# Substitutions in an antibody Fv against a bacterial ATP-cone protein

The target was a bacterial ATP-cone domain-containing protein: MSIRVQKRDGRLEEFDANKIRQGLIAAGATDQEAENITQEVENWAVANAAKGFVRTAAIREKVLSSLRLVNPQAAAAFESYQKPTKA

The starting antibody Fv: VH: QVQLQQSGPDVVRPGVSVKISCKGSGYDFTKYTMHWVKQSHAKSLEWIGVIYLANGNIKYNQKFKGKAAITVDKSSSTAYLELARLTSEDSAIYYCASLLVFEYEIYWGQGTSVTVSS VL: DIVLTQSPATLSVTPGDSVSLSCRASQTISTSLHWYQQKSHESPRLLIKYASESASGIPSRFSGSGSGTDFTLSINSVETEDFGMYFCQQSSSTSYTFGAGTKLELK

Predicted structure:
Amino acid sequence: MSIRVQKRDGRLEEFDANKIRQGLIAAGATDQEAENITQEVENWAVANAAKGFVRTAAIREKVLSSLRLVNPQAAAAFESYQKPTKA
Amino acid sequence: QVQLQQSGPDVVRPGVSVKISCKGSGYDFTKYTMHWVKQSHAKSLEWIGVIYLANGNIKYNQKFKGKAAITVDKSSSTAYLELARLTSEDSAIYYCASLLVFEYEIYWGQGTSVTVSS
Amino acid sequence: DIVLTQSPATLSVTPGDSVSLSCRASQTISTSLHWYQQKSHESPRLLIKYASESASGIPSRFSGSGSGTDFTLSINSVETEDFGMYFCQQSSSTSYTFGAGTKLELK
């Protein structure tokens, strides 16, 4: 089942689990933590999609809440790593 | 202004090592991952590896294990690539690139030419 | 390793033409495919990220599409400054790979 993600500017894109996994690894999660959380977030996104999509901000908050439970240090790093500055 | 400044070109003999530096400025160096890329000619790009600055973990392309060593000095915001036991096949331009993975924001160094001459 | 096959190897065009460059992955990479431009003696420049998202400051004549294994970079109305090399790169695995490139040149 294809889930779409609504960006802050309203555009829709396909859900990309690899994007989440690699972001978690970059924040310092272990490979196993990144895989587990990515699967959890994907399952959550399927269950919580409204009209076939989930907002990017909701995905980010779900990632953070899950990461805090298993790796608080990586969660702090993930939260402190800023969203890219928009031009 | 984001800048990745790499060390100057090296001309070296076969069998020795070189160490290339990449100094980042104008951004929060430790919030990005640092990648190294080899370009042996204008068309061929090969990813060498990455250091994840959040925890210091390093991942290499299998092809470059035993050839490349990635290190970082966080206090000087400088990443290093060391290339060992050089042969003519190591002659290339080497780039560093700083990447914010989720949004895929990437900044490249200017490249460092390594020439291995006999 | 995920192999990225770019075609054509060379594309000869006249300014004003619209063109499409292909990148095919040896296995599904979802939308984890990025496009770069590289002109002579320059570092790569990111054009399109995650298959279809324009990078900051990129002219609107560049667009990307595709998912899974088949990806396309489209350039509407090629300009003289667009000549150079174009590479695709995947980030689906932690072992990143690049295509061999397409050379866009003046006919």

Numbering is sequential along each chain, not by antibody convention. All structures and outcomes here were computed rather than measured, and real binding may differ.

The site centred on a target helix carrying N18, K19, Q22, I25, A26 and A27. The light chain initially hydrogen-bonded to target D16, N18 and Q22 and rested against K19. The heavy chain covered the helix through to G28 and reached target S80, Y81 and P84.

## Round 1: heavy-chain E103G

With E103G, the binder was predicted to bind more avidly, and this became the parent sequence. The CDR-H3 glutamate had rested against target P84, whereas glycine made no lasting contact. Heavy-chain F102 also lost its contact with target K19. These losses do not explain the gain, though removing a charge or freeing the loop may have helped.

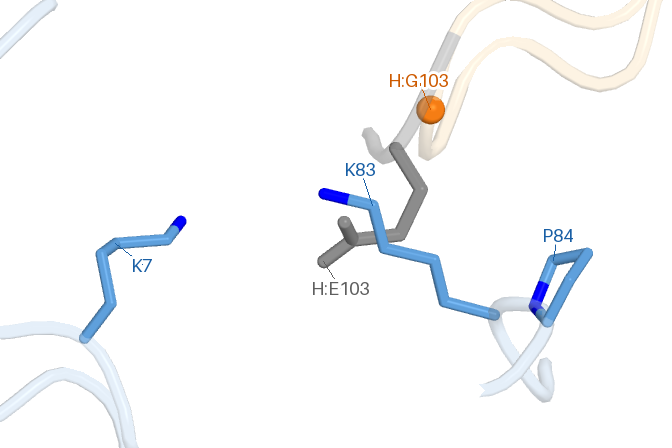
Heavy-chain E103G near target K7, K83 and P84, with the old side chain gray, the new orange and target residues blue. In every panel, a dashed line is a polar contact in that particular model; the description keeps to bonds found in a majority of the models.

## Round 2: light-chain S91T

S91T sharply reduced predicted target engagement relative to the parent sequence. This CDR-L3 serine had hydrogen-bonded through its backbone to target Q22, and the variant could not be placed reliably. Threonine's extra methyl group may have crowded the loop.

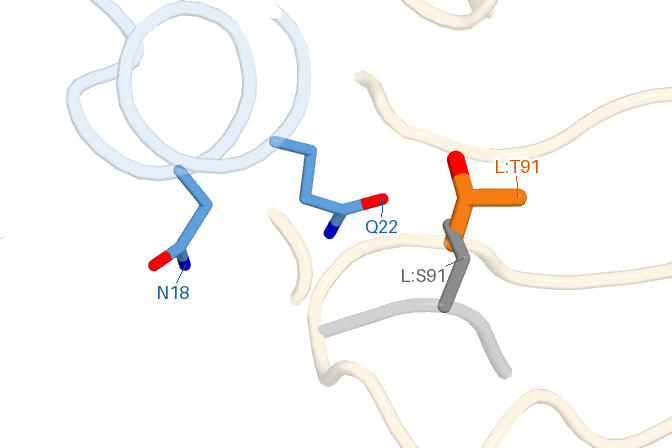
Light-chain S91T beside target N18 and Q22.

## Round 3: heavy-chain F102E

Modelled binding deteriorated greatly after F102E. The CDR-H3 phenylalanine had no persistent target contact in the parent sequence, yet glutamate left no convincing complex. The ring may have supported the loop in a way a charged group could not.

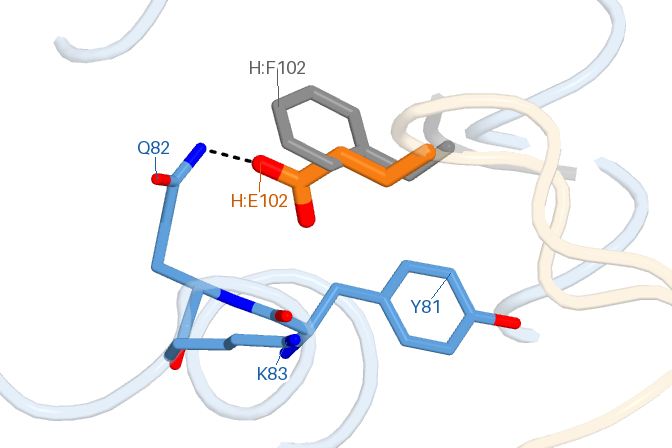
Heavy-chain F102E with target Y81, Q82 and K83.

## Round 4: heavy-chain Y52W

The Y52W variant was expected to bind far worse. The CDR-H2 tyrosine had lain against target I25, but with tryptophan the binding orientation became uncertain. The larger ring perhaps fitted poorly against the helix.

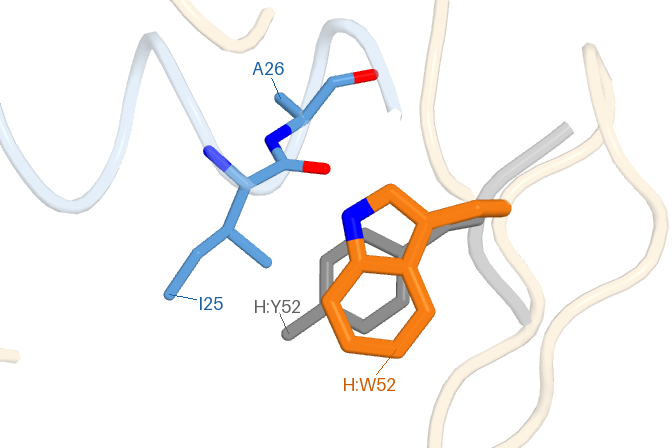
Heavy-chain Y52W overlaid on the parent pose, with target I25 and A26.

## Round 5: heavy-chain E105L

With E105L, the binder was predicted to bind much less avidly. This CDR-H3 glutamate had no stable target contact, so direct contacts do not explain why leucine gave no dependable complex.

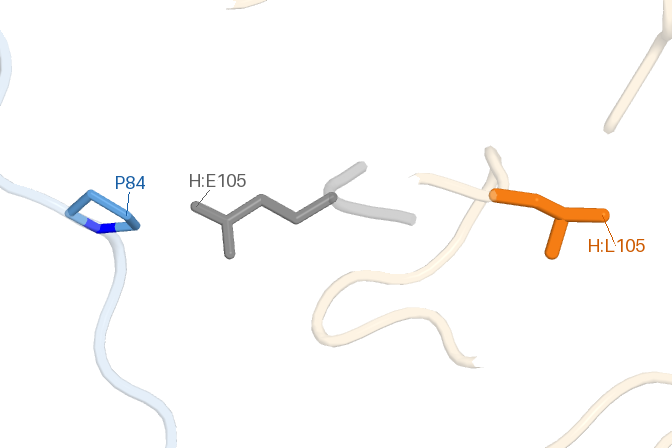
Heavy-chain E105L overlaid on the parent pose, with target P84.

## Round 6: light-chain S32Q

The computed effect of S32Q was a large drop in engagement. The CDR-L1 serine had only grazed target D16 and N18, and the glutamine variant found no clear placement. There may have been too little room for a longer side chain.

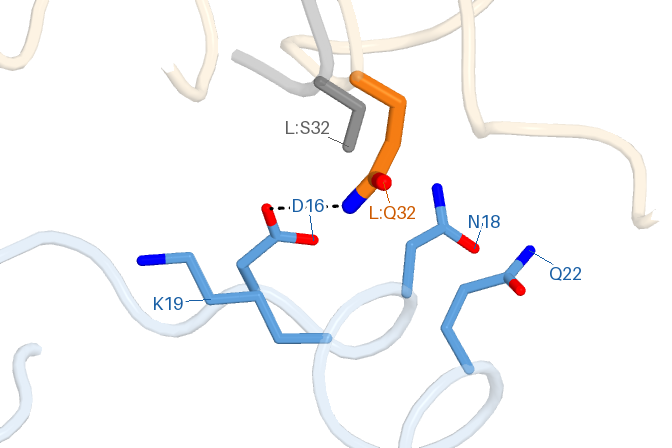
Light-chain S32Q with target D16, N18, K19 and Q22.

## Round 7: heavy-chain G103K

Predicted binding deteriorated after G103K. Lysine brushed target Q82 and P84, where glycine had made no regular contact. Glycine had now outperformed long side chains of either charge, suggesting that small size or backbone freedom mattered here.

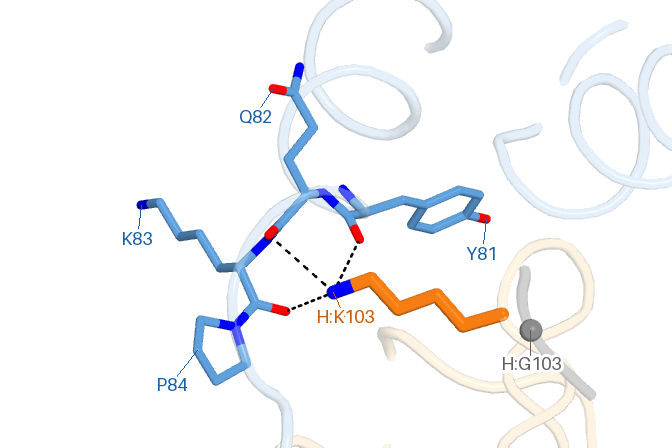
Heavy-chain G103K beside target Y81 through P84.

## Round 8: light-chain S92N

The S92N variant was expected to bind worse. Serine and asparagine both touched target N18 and Q22 only lightly, so the contacts offered no explanation.

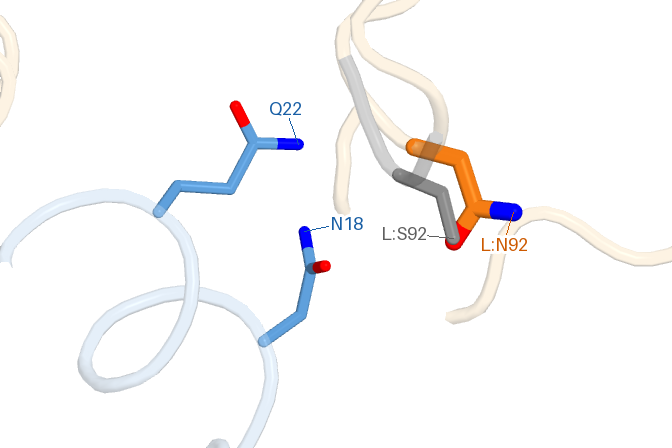
Light-chain S92N with target N18 and Q22.

## Round 9: light-chain S92R

With S92R, the binder was modelled as binding far less avidly. Serine's light contacts with target N18 and Q22 gave way to an unresolved arrangement. Taken with asparagine's smaller penalty, this suggested that the cost grew with size, although arginine's charge could also have contributed.

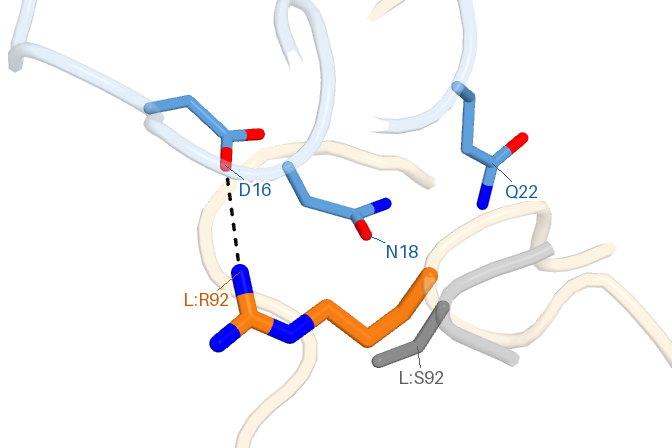
Light-chain S92R with target D16, N18 and Q22.

## Round 10: light-chain Y50F

Y50F greatly lowered predicted engagement relative to the parent sequence. The CDR-L2 tyrosine had leaned on target K19, while phenylalanine yielded no trustworthy placement. Only the hydroxyl was removed, which suggested that a polar tip suited this charged neighbourhood.

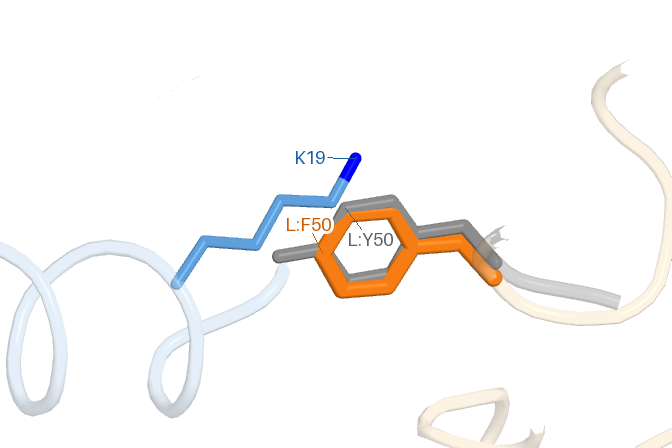
Light-chain Y50F overlaid on the parent pose, with target K19.

## Round 11: heavy-chain L100D

Computed binding weakened after L100D. Aspartate settled against target Y81, whereas the CDR-H3 leucine had lacked a consistent contact. The cost of shielding a carboxylate from water may have outweighed the new packing.

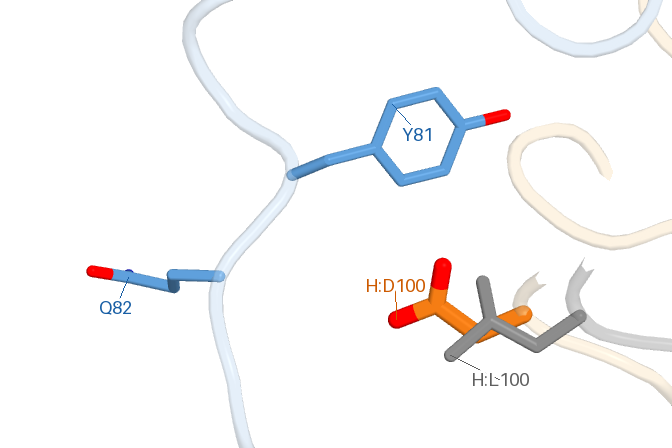
Heavy-chain L100D beside target Y81 and Q82.

## Round 12: light-chain T94V

The T94V variant was predicted to bind less well. The CDR-L3 threonine had skimmed target Q22 and I25, and valine kept only the faint Q22 contact. Because the two have similar shapes, losing the hydroxyl was a plausible cause.

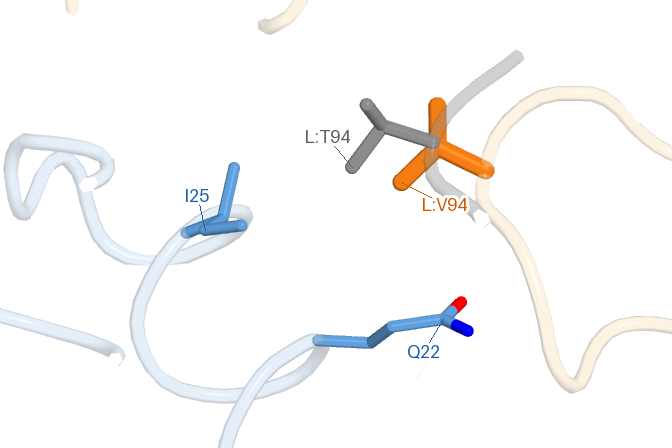
Light-chain T94V with target Q22 and I25.

## Round 13: heavy-chain E105V

With E105V, the binder was expected to bind much less avidly. Like leucine, valine left the complex poorly defined, although glutamate had held no lasting target contact. Both hydrophobic replacements may have disturbed an indirect role, such as shaping CDR-H3.

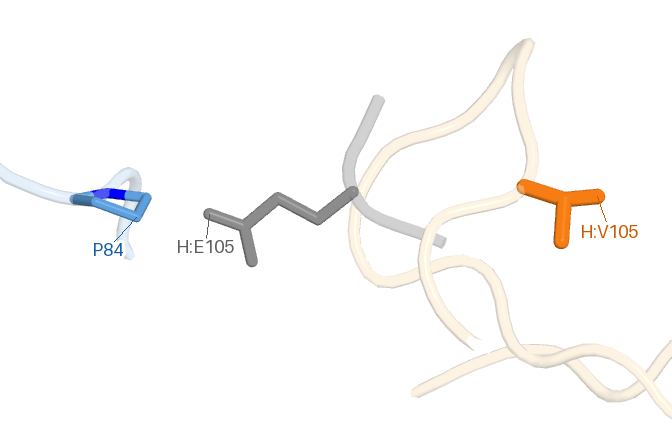
Heavy-chain E105V overlaid on the parent pose, with target P84.

## Round 14: light-chain S30K

S30K improved predicted engagement and joined heavy-chain E103G in the parent sequence. The CDR-L1 serine had merely brushed target D16. Lysine lay against target E14 and D16, formed a salt bridge with E14 and hydrogen-bonded to the F15 backbone. Its reach and positive charge likely suited this acidic patch.

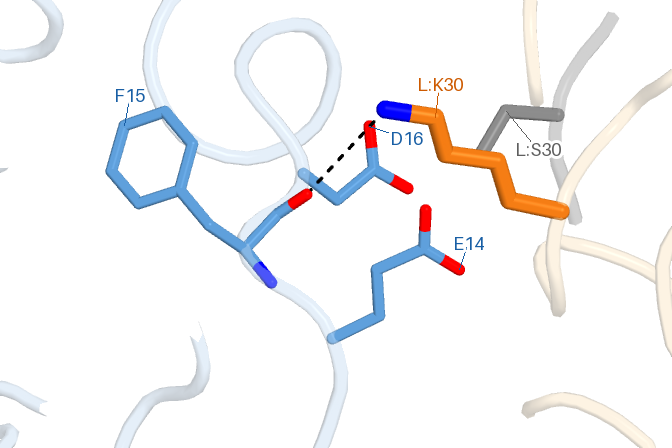
Light-chain S30K with target E14, F15 and D16.

## Round 15: heavy-chain Y52F

Modelled binding fell steeply after Y52F. Tyrosine had rested on target I25 and A26, but the phenylalanine variant could not be positioned with confidence. Since tryptophan had also fared badly, an aromatic ring alone seemed insufficient, and the hydroxyl missing from both may have mattered.

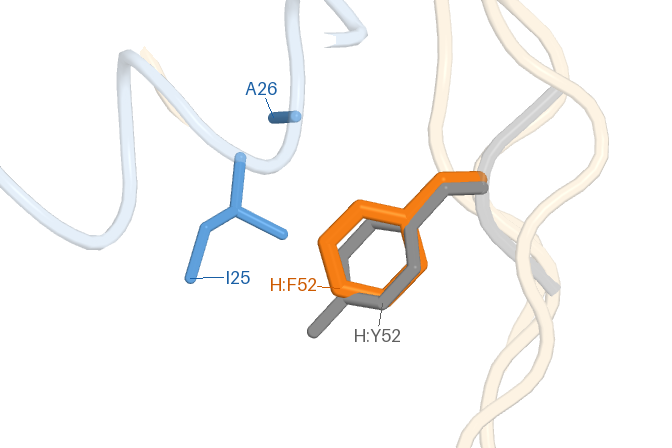
Heavy-chain Y52F overlaid on the parent pose, with target I25 and A26.

## Round 16: heavy-chain L100D

Made from the updated parent sequence, the L100D variant was again predicted to bind worse. Leucine now packed against target Y81, and aspartate kept that contact and added a hydrogen bond. However, heavy-chain K31 lost its packing with Y81, and light-chain K30 lost its salt bridge to target E14. The new bond apparently did not repay those losses or the cost of the charge.

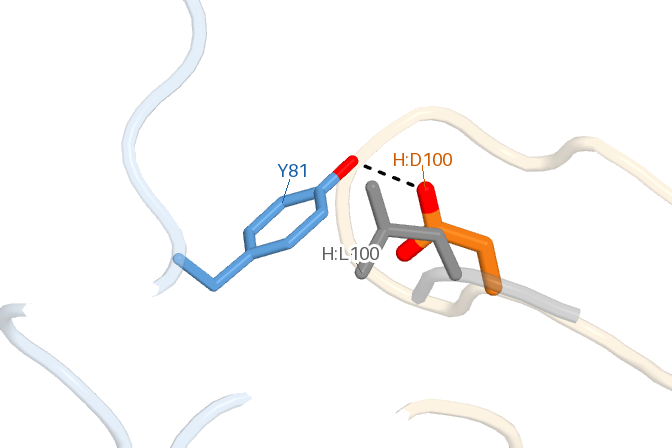
Heavy-chain L100D beside target Y81.

## Round 17: heavy-chain L100F

With L100F, the binder was predicted to bind more avidly, and the substitution was kept. Phenylalanine extended leucine's contact with target Y81 to include Q82, although heavy-chain V101 lost its packing against target Q22. A broad, uncharged ring probably suited the target tyrosine better than leucine or aspartate had.

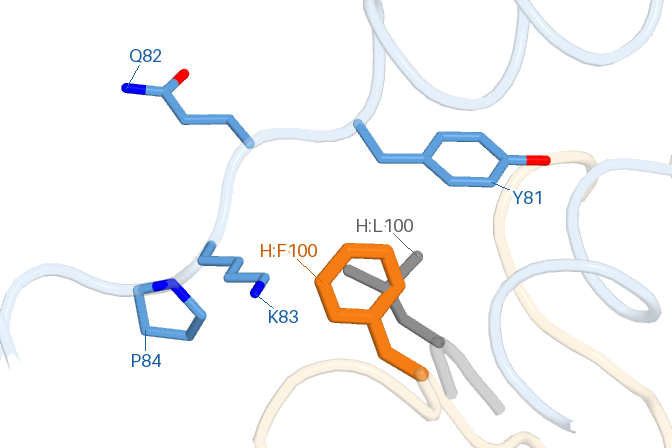
Heavy-chain L100F beside target Y81 through P84.

## The final design and what the target wants

The best design carried heavy-chain E103G and L100F with light-chain S30K: VH: QVQLQQSGPDVVRPGVSVKISCKGSGYDFTKYTMHWVKQSHAKSLEWIGVIYLANGNIKYNQKFKGKAAITVDKSSSTAYLELARLTSEDSAIYYCASLFVFGYEIYWGQGTSVTVSS VL: DIVLTQSPATLSVTPGDSVSLSCRASQTIKTSLHWYQQKSHESPRLLIKYASESASGIPSRFSGSGSGTDFTLSINSVETEDFGMYFCQQSSSTSYTFGAGTKLELK

It was predicted to bind far better than the start, with moderate confidence in the modelled interface.

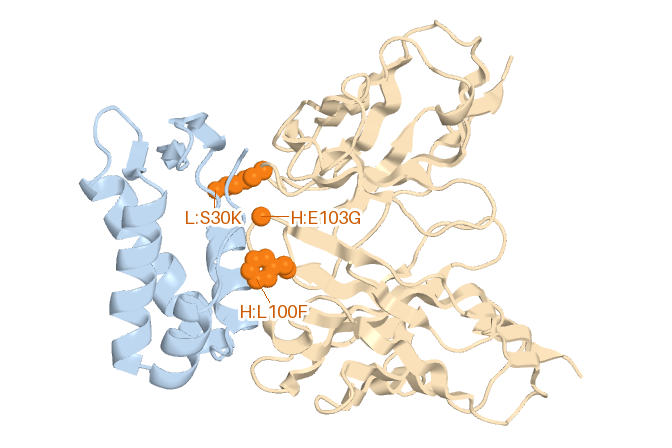
The final complex, with the target pale blue, the binder pale orange and side chains changed from the start as orange spheres.

The predictions favored aromatic rings at target Y81, supplied by heavy-chain F100 and F102, with F102 also reaching target G23 and F78 in the final model. Along the helix they favored tyrosines, with heavy-chain Y52 on target I25 and light-chain Y50 on target K19. The acidic target E14 and D16 suited the long, positive light-chain K30, although only its packing persisted in the final model. Around target D16, N18 and Q22, the preference was for the small hydroxyl-bearing light-chain S32, S91, S92 and T94.

Untested positions also contributed. Heavy-chain K31, A54, N55 and V101 met target Y81, A27, G28 and A26 respectively, and light-chain E53 formed a salt bridge with target R11.

The predictions argued against enlarging light-chain S32, S91 or S92, swapping either tyrosine for another aromatic, or putting acids at heavy-chain 100 or 102. They also favored glycine at heavy-chain 103 and glutamate over hydrophobic residues at heavy-chain 105, even though neither held the target directly.